Client: My target is an SH2 domain-containing protein from jawed vertebrates: SPIASALPLCGTKELVLTWFVETQASLILHDGRFPTWFHGFISRQEAEDQLRDKTLGNFLIRLSEKAFGYILSYK

My starting nanobody is: QVQLVESGGGLAQAGGSLRLSCAASGRTLIYFSVAWFRQPPGKEREFVAAGPPFGGELYYADSVKGRFTISRDNAKNTVYLQMNSLKPEDTAVYYCAATLNFRLTREEYFSYWGQGTQVTVSS

Where does it sit?

Consultant: It covers the target's helical residues Lys13, Glu14, Leu17, Val21 and Glu46, and loop residues including Phe34, His39 and Phe41. Numbering runs sequentially along each chain, without an antibody scheme. Every structure and outcome here is computed rather than measured.

Client: Binder Phe54 lies against target Leu29, Gly32, Arg33 and Phe34, Thr99 has no steady contact, and Asn101 hydrogen-bonds to target Glu46 and the Phe41 backbone. Is Phe54→Leu with Thr99→Ser and Asn101→Ser a gain in affinity?

Consultant: No, predicted affinity falls. No reliable pose emerges to explain why. The start remains the incumbent, the best design so far, on which new swaps are made.

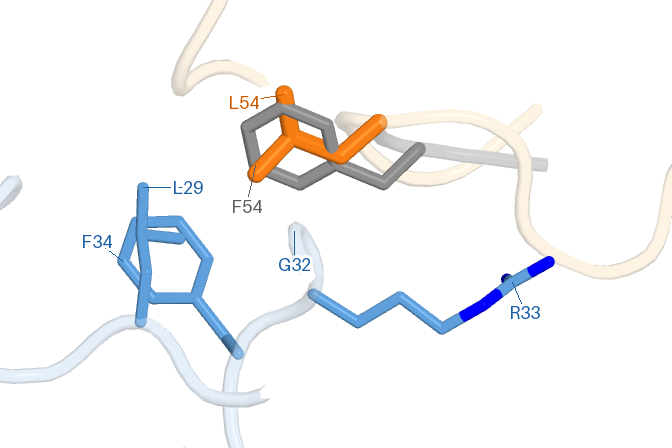
Phe54→Leu beside target Leu29, Arg33 and Phe34, with the old side chain gray, the new orange and the target blue. Each close-up shows one of several predicted models, with close polar atoms joined by dashes; some don't hold up in repeat predictions, and the text doesn't count them.

Client: Binder Phe32 and Tyr112 touch target Leu17, Tyr112 hydrogen-bonds to target Glu14, and Arg103 meets target Gln50. How does binding shift with Phe32→Ala, Arg103→Lys and Tyr112→Met?

Consultant: Sharply downward in the prediction, with no dependable pose. Losing the rings over Leu17 may matter, but no swap is isolated.

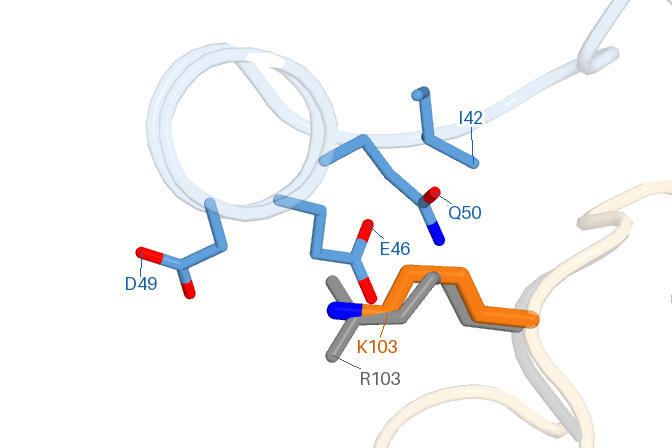
Arg103→Lys, overlaid on the earlier pose, near target Glu46 and Gln50.

Client: Binder Tyr31 rests on target Val21, Ala25 and Phe34, and Arg103 on target Gln50. Would ordering Tyr31→Val with Arg103→Tyr give me a better binder?

Consultant: No, expect a far worse one, of uncertain placement. Valine may be too short to span that hydrophobic patch, though either swap could be responsible.

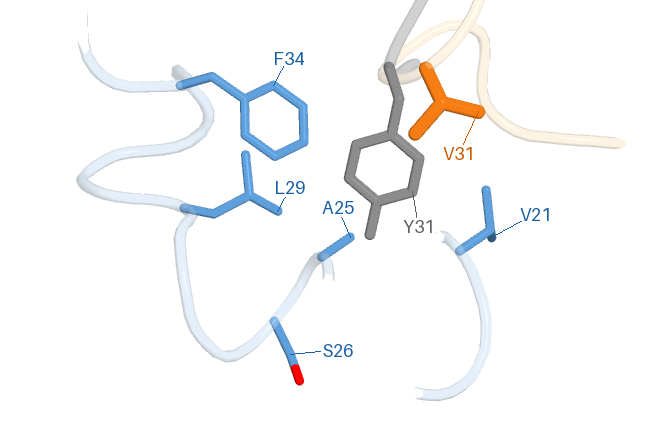
Tyr31→Val near target Val21, Ala25 and Phe34.

Client: Are Tyr31→Gln, Phe54→Leu and Tyr112→Arg likely to hurt? The first two replace rings touching target Phe34, the third a ring touching target Glu14 and Leu17.

Consultant: Yes, the predicted damage is large, and the pose is unresolved. Removing so much aromatic surface is a plausible cause.

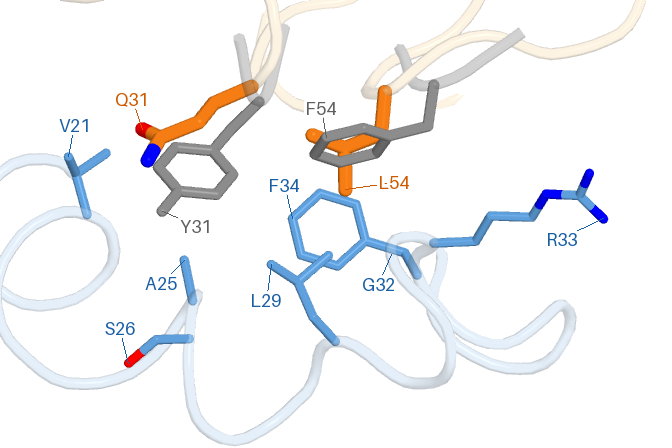
Phe54→Leu and Tyr31→Gln, overlaid on the earlier pose, near target Val21, Leu29 and Phe34.

Client: Is Tyr31→Arg alone, replacing the ring on target Val21, Ala25 and Phe34, an improvement or a regression?

Consultant: A large predicted regression. There is no trustworthy pose, but this lone swap suggests that the patch suits an aromatic ring better than a flexible, charged chain.

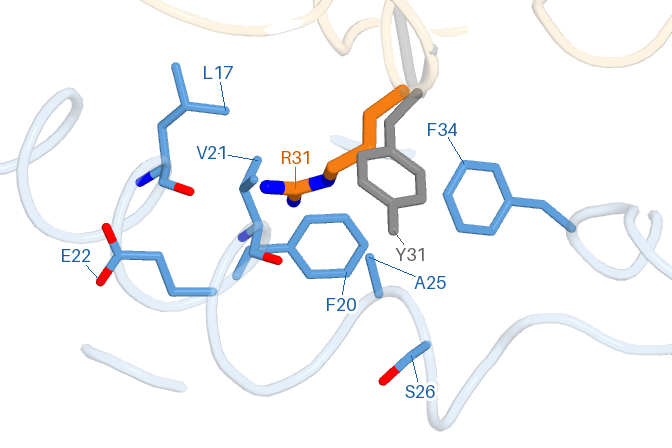
Tyr31→Arg, overlaid on the earlier pose, near target Val21, Ala25 and Phe34.

Client: Binder Ser111 hydrogen-bonds to target Lys13, Phe54 covers the target's Phe34 loop, and Asn101 bonds to target Phe41 and Glu46. Is a design with Phe54→Leu, Asn101→Ser and Ser111→Asp tighter or looser?

Consultant: Tighter, as modelled, and it becomes the incumbent. Leu54 keeps Arg33 and Phe34, Ser101 only grazes the target, and binder Tyr109 eases off Glu46. Asp111 forms a salt bridge with Lys13. That charge pairing may explain the gain, since the other two swaps fare worse alongside Thr99→Ser, but it is not isolated.

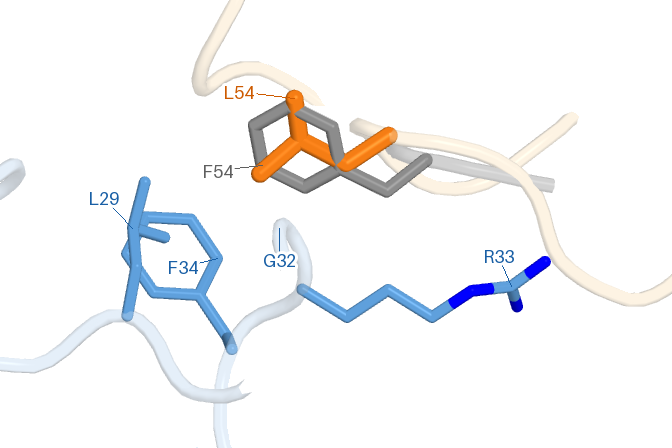
Phe54→Leu near target Arg33 and Phe34.

Client: Binder Leu54 now touches target Arg33 and Phe34, Leu100 target Phe20 and Phe41, and Tyr112 target Glu14 and Leu17. Do Leu54→Phe, Leu100→Phe and Tyr112→Met raise affinity?

Consultant: No, they reduce computed affinity. Phe100 keeps a backbone hydrogen bond to Phe41 and reaches further, including to target Phe38 and Leu63, while Phe54 meets target Leu29, Gly32 and Phe34. Met112 holds nothing steadily. The added packing apparently cannot offset the other changes.

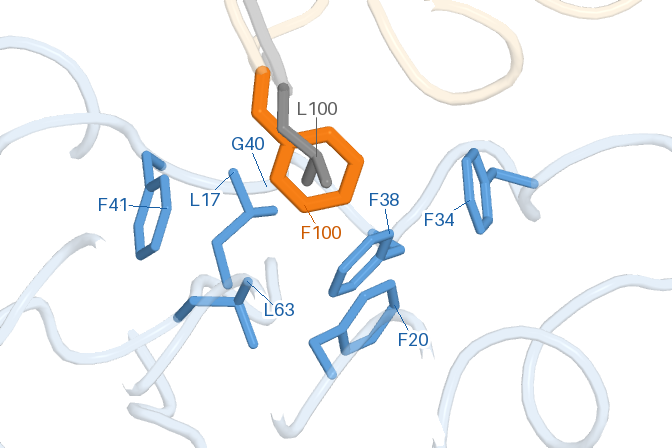
Leu100→Phe among target Phe20, Phe38, Phe41 and Leu63.

Client: How does binding shift with just Leu54→Phe, replacing the leucine on target Arg33 and Phe34?

Consultant: Steeply downward by prediction, leaving no credible pose. Leucine is favored in this background, although the start accommodates phenylalanine. The contacts don't explain the size of the drop.

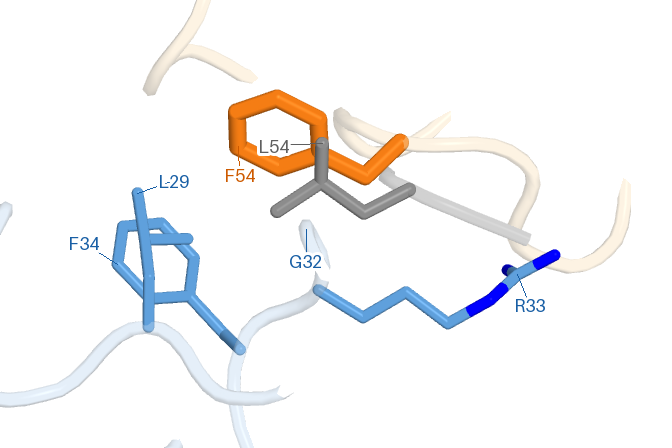
Leu54→Phe near target Leu29, Arg33 and Phe34.

Client: Binder Phe102 nestles against target Phe34, Phe38 and His39. Would Phe102→Tyr give me a better binder?

Consultant: No, a worse one is predicted. Tyr102 leaves Phe38 for target Pro35 and Thr36. Binder Tyr31 and Leu54 lose Phe34, though new contacts form nearby. In this setting, accommodating the hydroxyl seems to disturb neighboring packing.

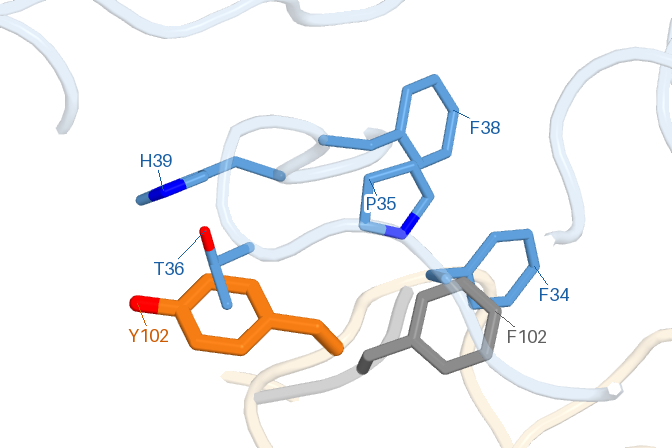
Phe102→Tyr near target Phe34, Thr36 and His39, with the old binder overlaid on the new pose.

Client: Binder Phe32 touches target Leu17, Leu54 touches target Arg33 and Phe34, and Gly55 skims that arginine. Are Phe32→Leu, Leu54→Trp and Gly55→Tyr likely to hurt?

Consultant: Yes, badly, according to the prediction, which settles on no pose. Adjacent bulky rings might crowd the target loop, but the loss of Phe32 could also contribute.

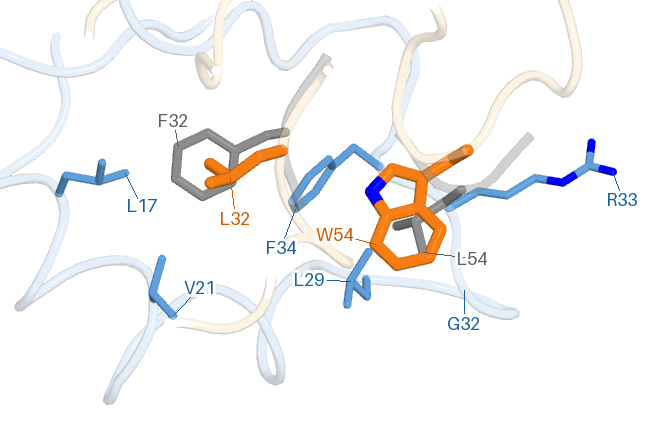
Leu54→Trp and Phe32→Leu near target Leu17, Arg33 and Phe34.

Client: Are Phe32→Met, Gly55→Glu and Tyr112→Ala an improvement or a regression? Both old rings touch target Leu17, the tyrosine bonds to target Glu14, and the glycine brushes target Arg33.

Consultant: A severe computed regression, without a convincing pose. Alanine can replace neither the tyrosine's hydrogen bond nor its packing, which may be part of the cost.

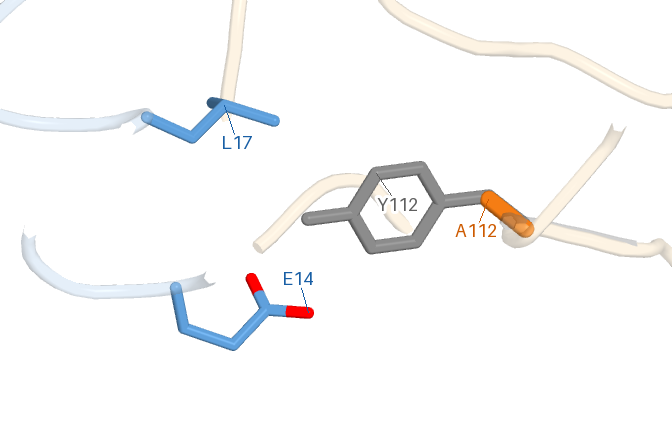
Tyr112→Ala, overlaid on the earlier pose, near target Glu14 and Leu17.

Client: With binder Phe32 on target Leu17, and Ser101 grazing target His39 through Ile42, is Phe32→Glu plus Ser101→Met tighter or looser?

Consultant: Much looser in the modelling, and its position is unclear. Burying a charge against leucine could be costly, as could fitting a longer side chain at 101.

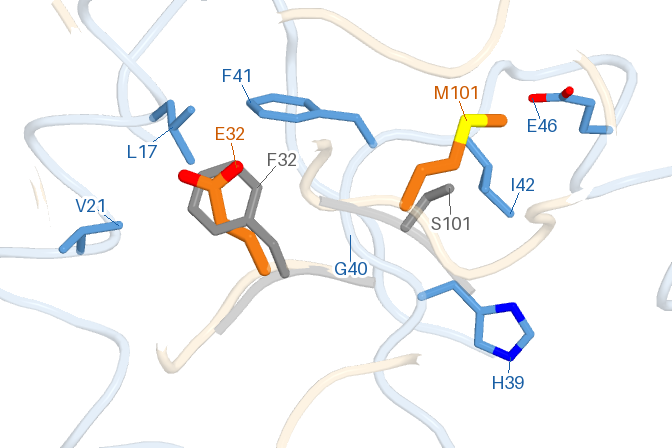
Ser101→Met and Phe32→Glu near target Leu17, Phe41 and Ile42.

Client: Is Ser101→Asn alone, at that light contact with target His39 through Ile42, a gain-of-affinity swap?

Consultant: No, predicted affinity drops. Asn101 touches target Phe41 and hydrogen-bonds to its backbone, so the contacts don't explain the loss. An extra hydrogen bond need not be a net gain.

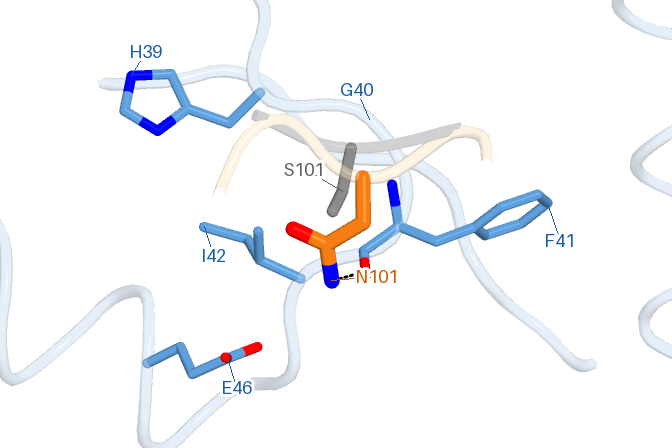
Ser101→Asn near target His39, Phe41 and Ile42.

Client: Binder Tyr31 and Leu54 share target Phe34, while Ser101 skims target Phe41. How does binding shift with Tyr31→Arg, Leu54→Phe and Ser101→Arg?

Consultant: Far downward, as computed, with no reliable placement. That fits the large losses from each of the first two swaps alone, so it says little about Arg101.

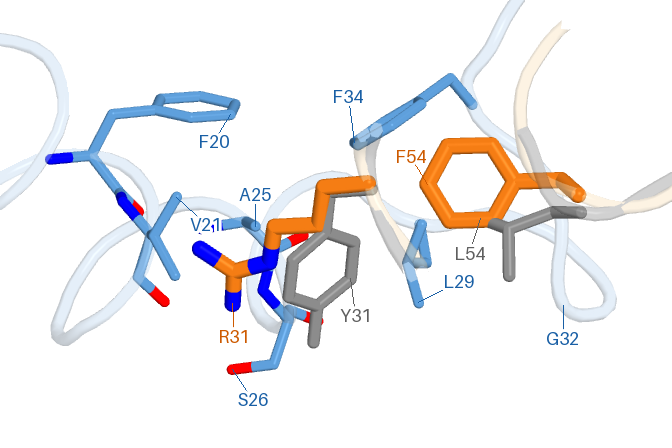
Tyr31→Arg and Leu54→Phe, overlaid on the earlier pose, near target Val21, Leu29 and Phe34.

Client: Binder Tyr109 only just reaches target Glu46. Would ordering Tyr109→Arg give me a better binder?

Consultant: Yes, a better predicted binder, and the new incumbent. Arg109 forms salt bridges with target Glu46 and Glu65 and hydrogen-bonds to the target's Phe41 backbone. Matching those acids probably outweighs the nearby positive charge of target Lys13. Elsewhere, binder Arg27 pairs with target Glu22, and binder Ser101 and Phe102 gain hydrogen bonds to the target backbone.

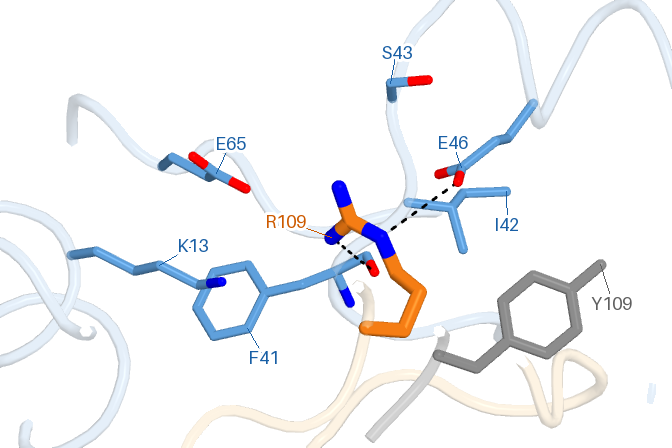
Tyr109→Arg near target Lys13, Glu46 and Glu65.

Client: Binder Phe102 now contacts target Phe34, Phe38, His39 and Gly40, and Arg103 hydrogen-bonds to that histidine. Is Phe102→Tyr with Arg103→Leu likely to hurt?

Consultant: No, it is predicted to help greatly, and both swaps join the incumbent. Tyr102 keeps the backbone bond to His39 and lies against target Gln50, while Leu103 settles on target Ile42 and Glu46. Since Tyr102 alone loses in an earlier background, its value seems to depend on its neighbors, or Leu103 may carry the gain.

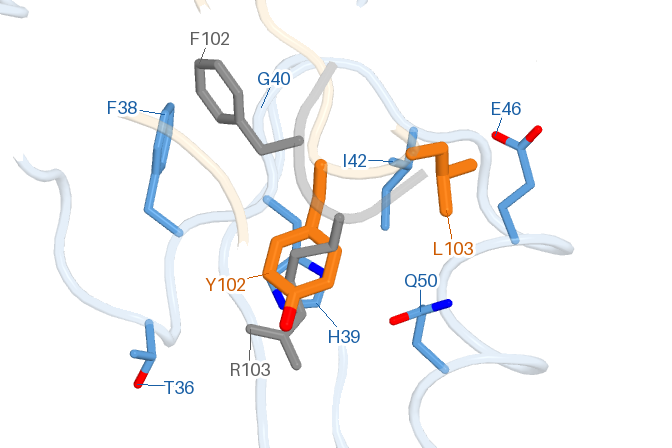
Phe102→Tyr and Arg103→Leu near target His39, Ile42, Glu46 and Gln50.

Client: Binder Pro52 touches target Arg33, Leu104 has no lasting contact, and Arg106 pairs with target Glu46. Are Pro52→Gly, Leu104→Ile and Arg106→Lys an improvement or a regression?

Consultant: A predicted improvement, so all three carry forward. Lys106 keeps the salt bridge, and neither Gly52 nor Ile104 steadily touches the target. The contacts offer no explanation.

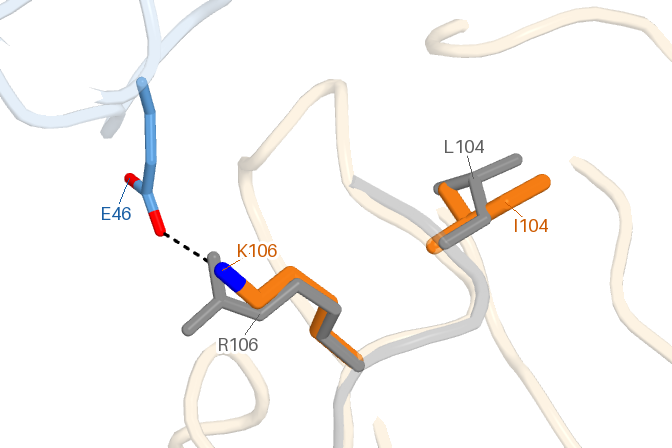
Arg106→Lys and Leu104→Ile with target Glu46.

Client: Binder Arg109 bridges target Glu46 and Glu65, and Tyr112 holds target Glu14 and Leu17. Is Arg109→Trp with Tyr112→Gly tighter or looser?

Consultant: Far looser by prediction, and the pose shifts. Trp109 merely brushes target Glu46 and Gln50, and Gly112 makes no steady contact. Losing both the salt bridges and the tyrosine's grip is the likely cause.

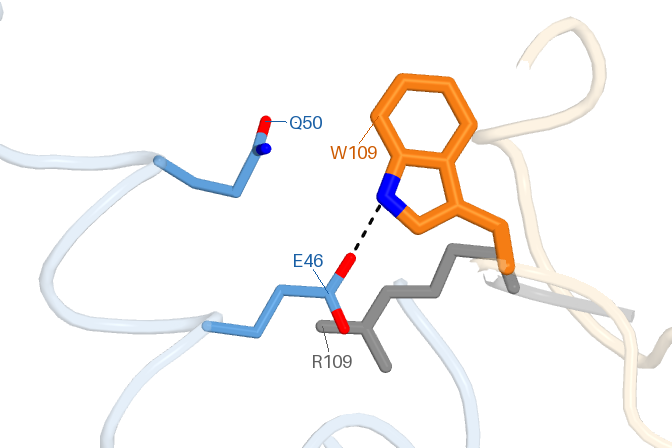
Arg109→Trp near target Glu46 and Gln50, with the old binder overlaid on the new pose.

Client: Which design is best overall?

Consultant: The incumbent, carrying Pro52→Gly, Phe54→Leu, Asn101→Ser, Phe102→Tyr, Arg103→Leu, Leu104→Ile, Arg106→Lys, Tyr109→Arg and Ser111→Asp. It has a confidently modelled interface and is predicted to bind far better than the start: QVQLVESGGGLAQAGGSLRLSCAASGRTLIYFSVAWFRQPPGKEREFVAAGGPLGGELYYADSVKGRFTISRDNAKNTVYLQMNSLKPEDTAVYYCAATLSYLITKEERFDYWGQGTQVTVSS

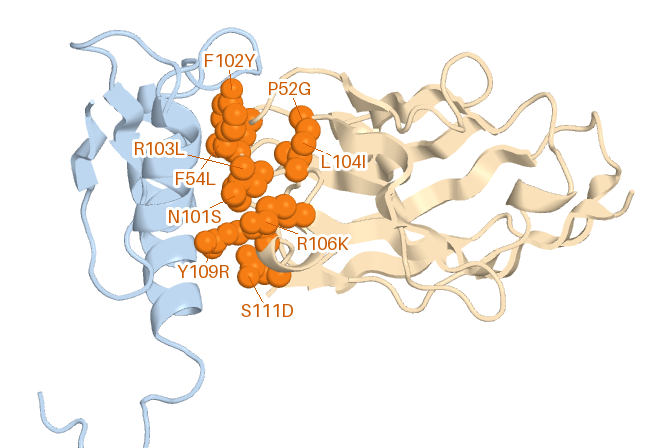
The final complex, with the target pale blue, the binder pale orange and side chains that differ from the start as orange spheres.

Client: What does this target want from a binder?

Consultant: The predictions favor aromatic cover of the target's hydrophobic helix face around Leu17 and Val21, supplied by binder Tyr31, Phe32 and Tyr112, the last also bonding to target Glu14. Of these, only Tyr31 is supported by a lone swap. Against target Phe34, they favor leucine at binder position 54.

In CDR3, they favor Leu100, a small Ser101 and Tyr102 hydrogen-bonding along the target backbone at Phe41 and His39, with Leu103 on target Ile42. Around these go complementary charges: binder Asp111 for target Lys13, Lys106 for target Glu46, and Arg109 for target Glu46 and Glu65.

They disfavor arginine at binder position 31, large rings at 54, asparagine at 101, and Tyr102 introduced alone. Every design that removes the ring at 32 or 112 also fares worse, though always alongside other swaps.